Mutating a nanobody against a PTS sugar transporter subunit

The target, PTS sugar transporter subunit IIB from Zobellella: MNHHSVVTELLAALGGADNLARLSHCATRLRVDLHDETRFDKERIERLAPVVAVIEGSVLGQHKAYQLVVGPDNSQALYQALVEAGRLEQGKERGRLKGLTRRLFGNRD

The starting nanobody: QLQLVESGGGLVQAGGSMRLSCAASRNDGILTIGWHRQAPGKQRELVAKISDGTIIYADSVKGRFTISRDNTKNTVYLQMNSLKVEDTAVYYCAAVTPSDADVYWGQGTQVTVSS

Predicted complex (target, then binder):
Amino acid sequence: MNHHSVVTELLAALGGADNLARLSHCATRLRVDLHDETRFDKERIERLAPVVAVIEGSVLGQHKAYQLVVGPDNSQALYQALVEAGRLEQGKERGRLKGLTRRLFGNRD
Amino acid sequence: QLQLVESGGGLVQAGGSMRLSCAASRNDGILTIGWHRQAPGKQRELVAKISDGTIIYADSVKGRFTISRDNTKNTVYLQMNSLKVEDTAVYYCAAVTPSDADVYWGQGTQVTVSS
């Protein structure tokens, strides 16, 4: 699977790196919390090859939670690729919130 | 406890049609049910699904394939028209329940499209 192209599209359909309040994974799922749920493109995500289902969670504070069911073969790889894509996207945005979103995606060297 | 059994696969000429069936052991409590396929040397990919009442197709099959559901028979169908050689794959029925969120897979049915 070409994780880079899937993850680039996934990140866009989530509303971009700056829309992600939280990102985690388990054995079979990606869990994302979004600042602005109106930027969540569910149909676009549902069409992605590894995505079996999208489960909408509750609003926790100011964030909307979603789980993307991707199966055990894809969960860790997609998580790692999404973290990397988010870091690269934030690195291209000069002068905006530099460093803030680094806390979410970490610093991978 | 959810079991899925696919049927209807086989050999078909390019341009032809074929209908796959997926019999589910239960109909209640299914959030998402649909079809994925795996061609030789490739990873399993979405074909079509019914997700919380919404029908979703992969771009590669849109306009050629139709997914439908008969709740009285606990069965989901995939009508495949205008078949192409690149549609050759093992087709798997897949379902997700809200409480489990694990994927239930059938054993798969082979579809082979000859030129």

The site spans a target helix carrying E46 and R47, strands carrying R29, V52, A53, I55 and V69, and neighboring loops. Every structure here is a model, and every binding outcome is a prediction drawn from such models. Numbering is sequential along each chain, with no antibody scheme. Residues are the binder's unless assigned to the target, and we compare each variant with the parent sequence, the best design so far.

1. We begin in CDR1 with T32->Y, replacing a threonine that grazes target V52 and A53. The mutation is predicted to weaken binding greatly. No reliable pose emerges, perhaps because the ring is too large to fit against the strand.

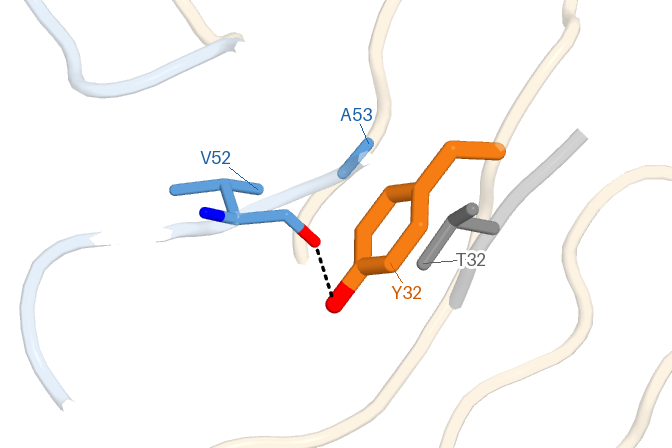
T32->Y beside target V52 and A53, with the old side chain gray, the new one orange and target residues blue. In every panel, a dashed line is a polar contact in that particular model; the text follows the consensus of the predictions, so the two can differ.

2. In CDR3 we pair D102->A with V103->W. The aspartate brushes target T28, and the valine rests on target V52. This variant is expected to be a weaker binder. Its placement is uncertain; tryptophan may crowd the valine's spot, though neither mutation is tested alone.

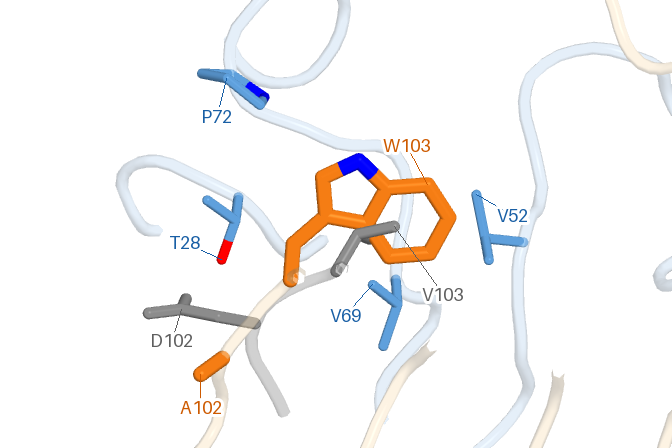
V103->W and D102->A near target T28, V52, V69 and P72.

3. Now D102->A comes with D100->G, also in CDR3. D100 has no stable partner, while D102 lightly touches target T28. The pair is computed to be highly favorable and gives us a new parent sequence. The G100 backbone hydrogen-bonds to target R29, which A102 grazes. Q43 bonds to target H3, and W105 replaces V103 against target V52. Added flexibility or reduced charge may help the loop settle, but we cannot divide the credit.

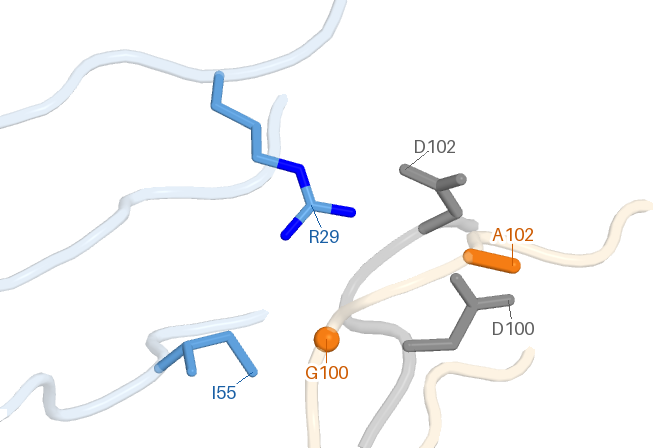
D100->G and D102->A near target R29 and I55, with the old binder laid onto the new pose.

4. G100->D restores an aspartate, and A101->D adds one next door. Beforehand, G100 bonds through its backbone to target R29, which A101 just reaches. The mutations are predicted to strengthen binding, and both join A102 in the parent sequence. D100 keeps the backbone bond. D101 nestles against target C26 and A27, hydrogen-bonds to the backbone of target A27 and T28 and to the T28 side chain, and forms a salt bridge with target R29. The pose shifts, bringing L31 onto target I55 and D59 to target R47, while H36 leaves target V52. A carboxylate meeting hydrogen-bond donors beside an arginine plausibly explains the gain, though D100 may contribute.

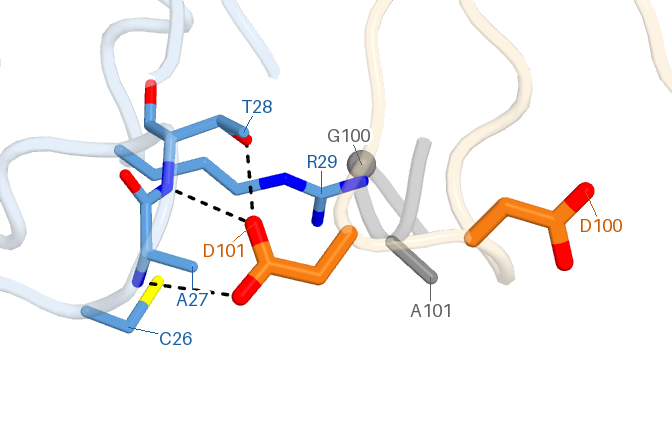
A101->D and G100->D near target C26, A27, T28 and R29, with the old binder laid onto the new pose.

5. D101->G and A102->S replace that aspartate, with its contacts from target C26 to R29, and an alanine that skims target T28. The result is expected to be a weaker binder. G101 makes only a backbone bond to target R29, S102 hardly reaches that arginine, and the pose moves. Losing the carboxylate's network is the likely cost.

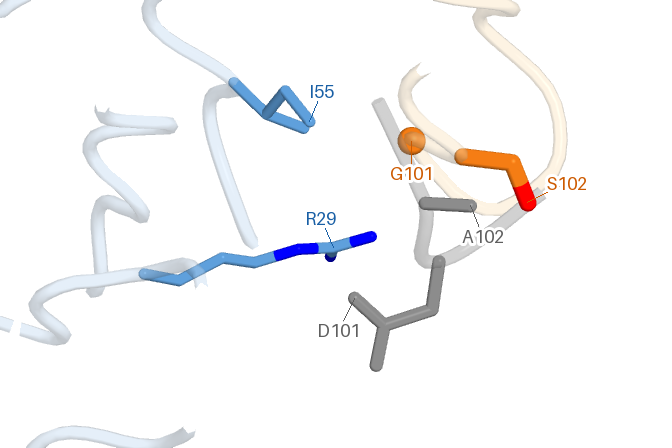
D101->G and A102->S near target R29 and I55, with the old binder laid onto the new pose.

6. We turn to CDR2 with K49->L and I56->D. K49 forms a salt bridge with target E46 and hydrogen-bonds to the backbone of target E46, V51 and V52; I56 lies against the same glutamate. This combination is computed to be strongly unfavorable. The model finds no dependable pose. Leucine cannot make lysine's polar contacts, and aspartate probably repels the glutamate.

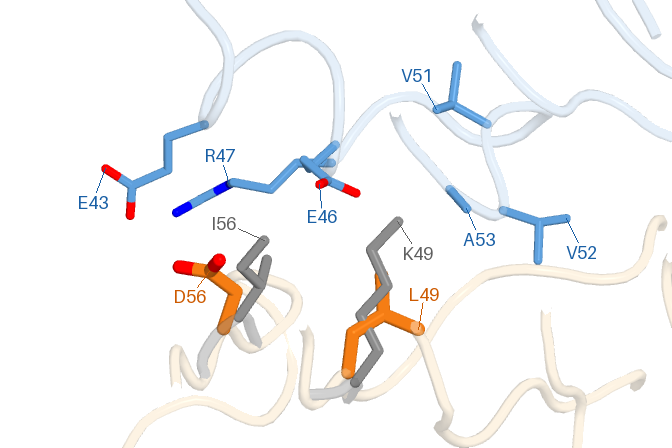
K49->L and I56->D laid onto the parent's pose, near target E46, R47, V51 and V52.

7. S51->D in CDR2 accompanies P98->R in CDR3. The serine hydrogen-bonds to target E46, and the proline backbone to target R29. Binding is predicted to weaken sharply. We have no trustworthy contacts to inspect, but each mutation could bring like charges together.

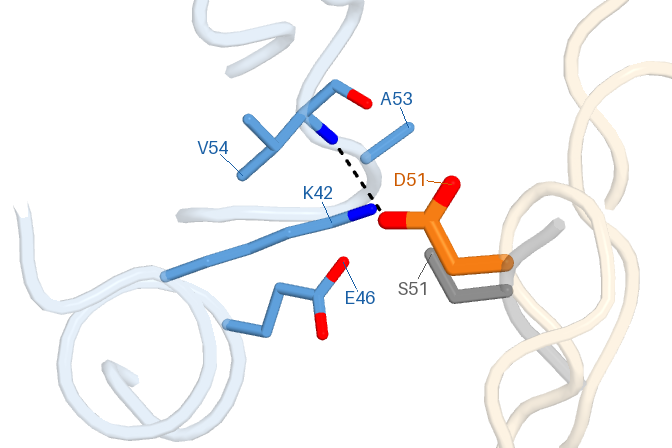
S51->D beside target K42, E46, A53 and V54.

8. P98->F and V103->A change the proline bonded to target R29 and the valine that, in this parent sequence, sits on target V52. We get a variant expected to be a much weaker binder. Its pose is unresolved. The loop may lose proline's stiffness, while alanine offers less nonpolar surface.

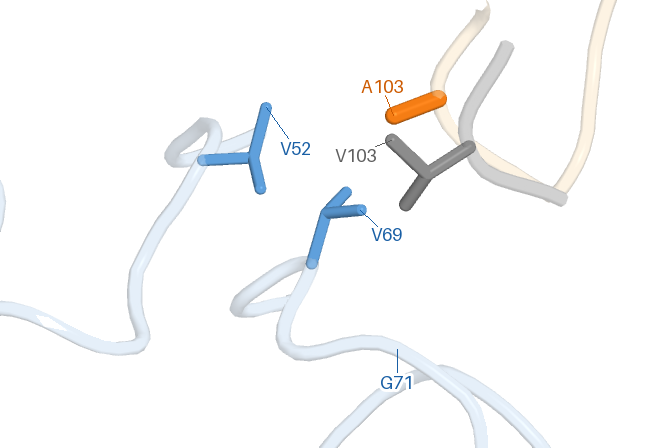
V103->A beside target V52, V69 and G71.

9. With S51->M and P98->T, uncharged residues replace the hydrogen-bond partners of target E46 and R29. The pair is computed to be very unfavorable, and no convincing complex forms. Methionine lacks serine's hydroxyl and threonine lacks proline's ring; either loss could matter.

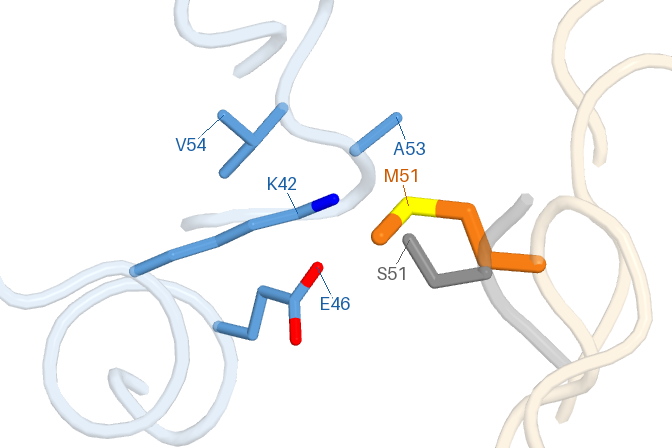
S51->M beside target K42, E46, A53 and V54.

10. K49->F and I56->L revisit the lysine bridging to target E46 and the isoleucine leaning on that glutamate. Together they are predicted to weaken binding severely. The binder cannot be placed with confidence. Since leucine resembles isoleucine, suspicion falls mainly on losing lysine's charge and hydrogen bonds.

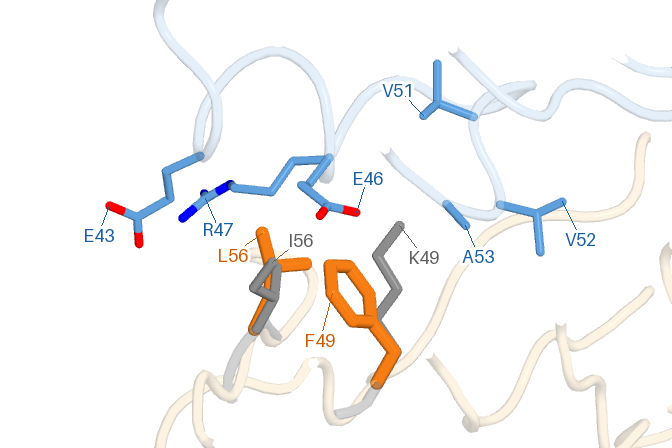
K49->F and I56->L laid onto the parent's pose, near target E46, R47, V51 and V52.

11. Back in CDR3, D101->V and V103->F replace the aspartate engaging target C26 through R29 and the valine on target V52. This is expected to be a far weaker binder, with no settled pose. Valine cannot accept the aspartate's hydrogen bonds, and phenylalanine may be too bulky.

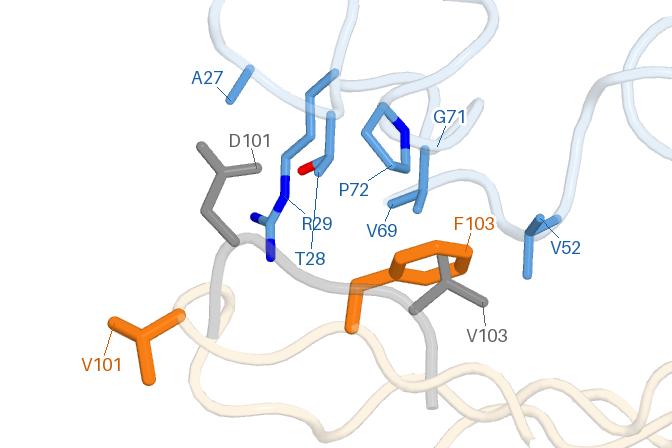
V103->F and D101->V near target A27, T28, R29, V52 and V69.

12. D100->N alone exchanges an acid for an amide at a residue whose backbone bonds to target R29. The mutation is computed to be strongly unfavorable and leaves the pose in doubt. The contacts do not explain this: asparagine has the same backbone, and glycine makes that bond in variant 3.

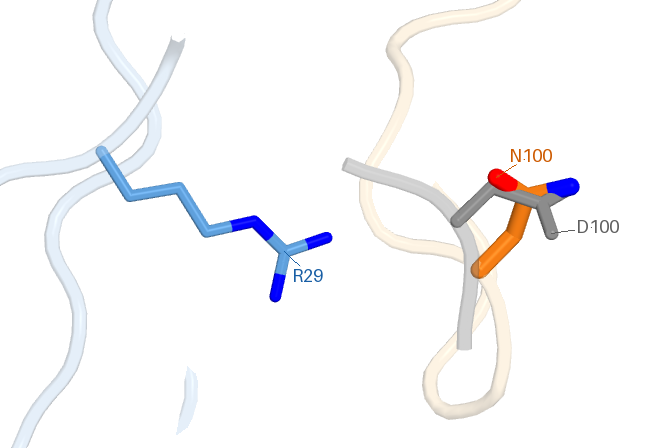
D100->N beside target R29.

13. D100->W and V103->H put rings at positions contacting target R29 and V52, respectively. They are predicted to weaken binding greatly. No clear arrangement is found; crowding at either position, or histidine's polarity on a nonpolar patch, could be responsible.

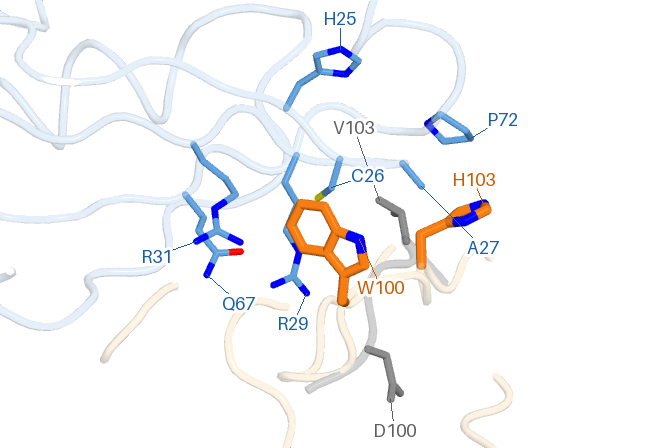
D100->W and V103->H laid onto the parent's pose, near target C26, A27, R29 and P72.

14. Next come Y57->E in CDR2 and P98->Q in CDR3. The tyrosine makes glancing contact with target R47, and the proline backbone bonds to target R29. The variant is expected to be a much weaker binder. E57 still only grazes target R47, and Q98 has no lasting contact. T97 loses its backbone bond to target R29, and D101 leaves target A27 while pressing on that arginine. This suggests that proline organizes its neighbors.

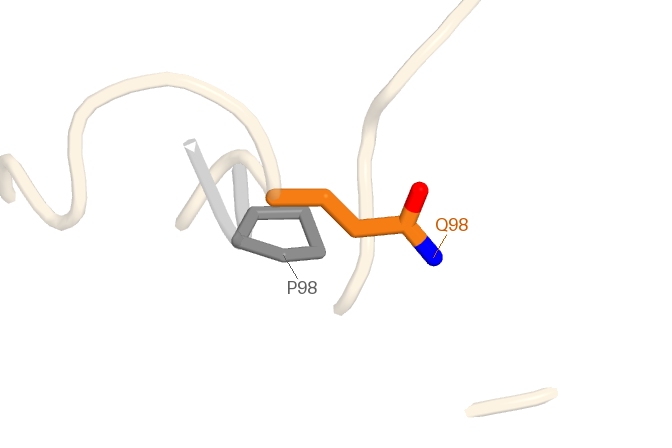
P98->Q, with the old binder laid onto the new pose.

15. K49->W replaces the lysine bonded to target E46, V51 and V52, while V96->I enlarges a CDR3 valine seated on target V52, A53 and V69. The change is computed to be highly unfavorable. Without a credible pose we can only infer a cause, most plausibly the missing lysine contacts.

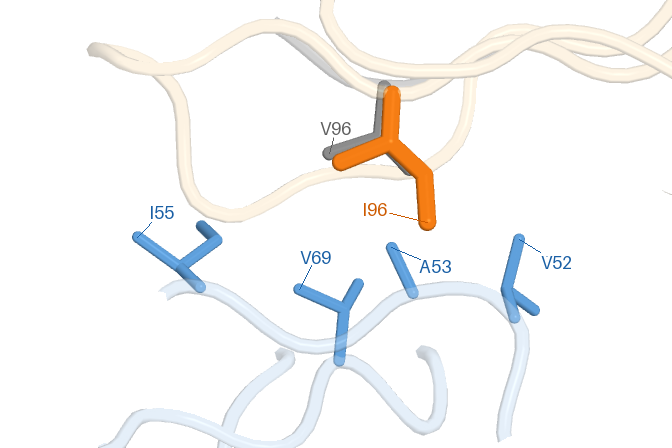
V96->I laid onto the parent's pose, near target V52, A53, I55 and V69.

16. T32->I and I56->K alter residues resting on target A53 and E46, respectively. Binding is predicted to weaken substantially. In a shifted pose, I32 meets target V52, and K56 merely brushes target M1 instead of pairing with the glutamate. K49 loses its packing and backbone bond with target E46, so the rearrangement seems to cost more than it supplies.

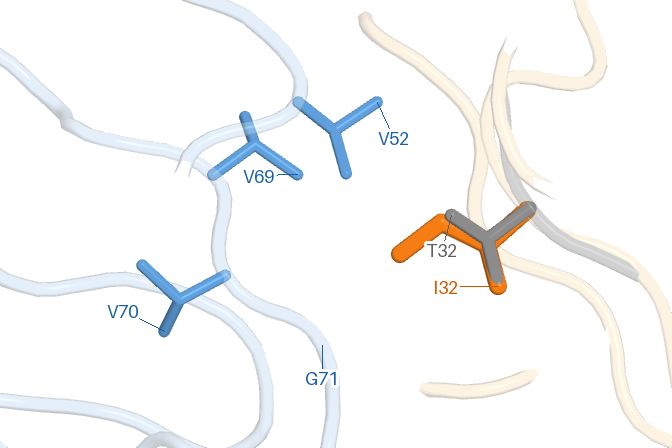
T32->I near target V52, V69, V70 and G71, with the old binder laid onto the new pose.

17. T97->I changes a CDR3 threonine whose backbone hydrogen-bonds to target R29. This variant is expected to be a stronger binder and becomes the parent sequence. I97 makes the same bond, so the contacts leave the gain unexplained; isoleucine may help the loop hold its shape.

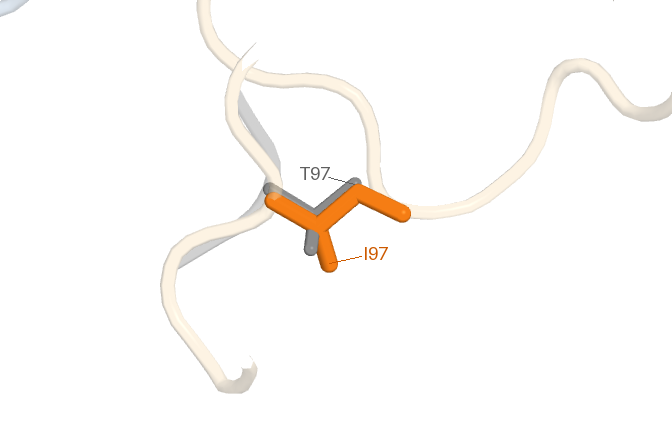
Close-up of T97->I.

18. V96->W and I97->M replace the valine on target V52, A53 and V69 and the isoleucine bonded to target R29. The pair is computed to be very unfavorable. W96 keeps the valine's partners and adds target R29 and I55, but M97 and P98 lose their bonds to that arginine, and L31 and P98 come off target I55. The large ring apparently gains contacts at its neighbors' expense.

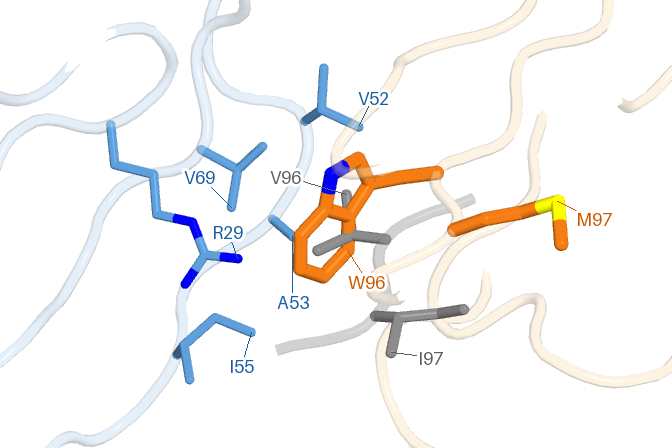
V96->W and I97->M near target R29, V52, A53, I55 and V69.

19. S51->R puts a positive charge where the CDR2 serine hydrogen-bonds to target E46. The mutation is predicted to weaken binding sharply. R51 does form a salt bridge with target E46 and a bond to the backbone of target V54, but it also presses against target K42. P98 leaves target I55, and D101 no longer packs against target A27. Repulsion and bulk probably outweigh the new bonds.

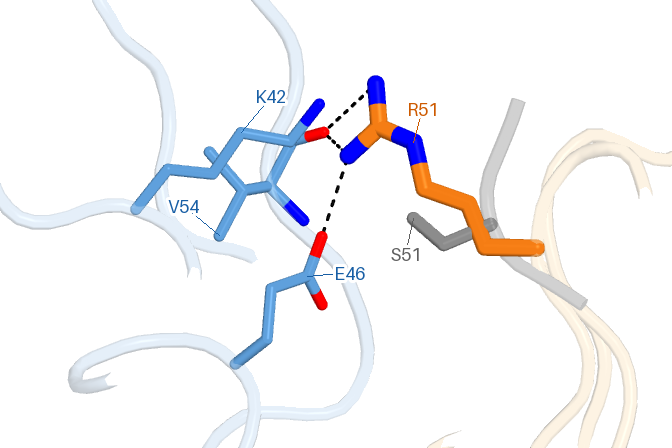
S51->R beside target K42, E46 and V54.

The best design overall is variant 17: QLQLVESGGGLVQAGGSMRLSCAASRNDGILTIGWHRQAPGKQRELVAKISDGTIIYADSVKGRFTISRDNTKNTVYLQMNSLKVEDTAVYYCAAVIPSDDAVYWGQGTQVTVSS

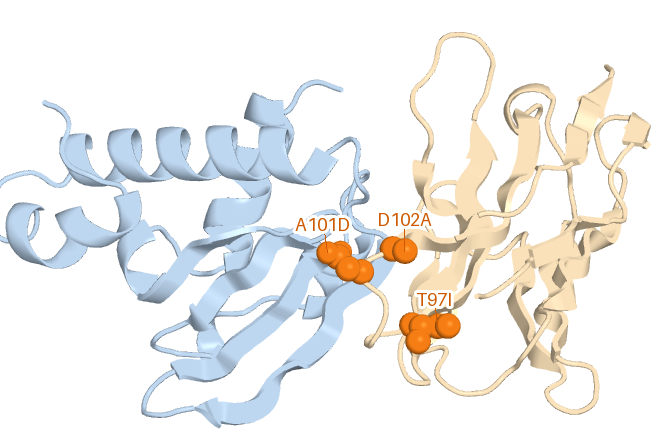
The final complex, with the target pale blue, the binder pale orange and side chains that differ from the start as orange spheres.

This design differs from the start by T97->I, A101->D and D102->A. It is expected to be a much stronger binder, and its interface is modeled with confidence.

So what does this target want? Around target E46, the predictions favor lysine at binder position 49, pairing with the glutamate and bonding to nearby backbone, supported by a small hydrogen-bonding serine at 51 and isoleucine at 56. Over the nonpolar surface of target V52, A53, I55 and V69, they favor modest side chains: L31, T32, V96 and V103. Toward target C26 through R29, they favor a CDR3 that offers backbone bonds from I97, P98 and D100 to the arginine and sets the carboxylate of D101 against the target loop, with a small alanine at 102.

The predictions argue against large rings at binder positions 32, 96 and 103, charged or long residues at 51, charges at 56, asparagine at 100, and giving up K49, P98 or D101. Many of these preferences rest on paired mutations, so individual roles remain inferences. An extra contact or salt bridge appears to be a poor trade when it displaces the interactions around it.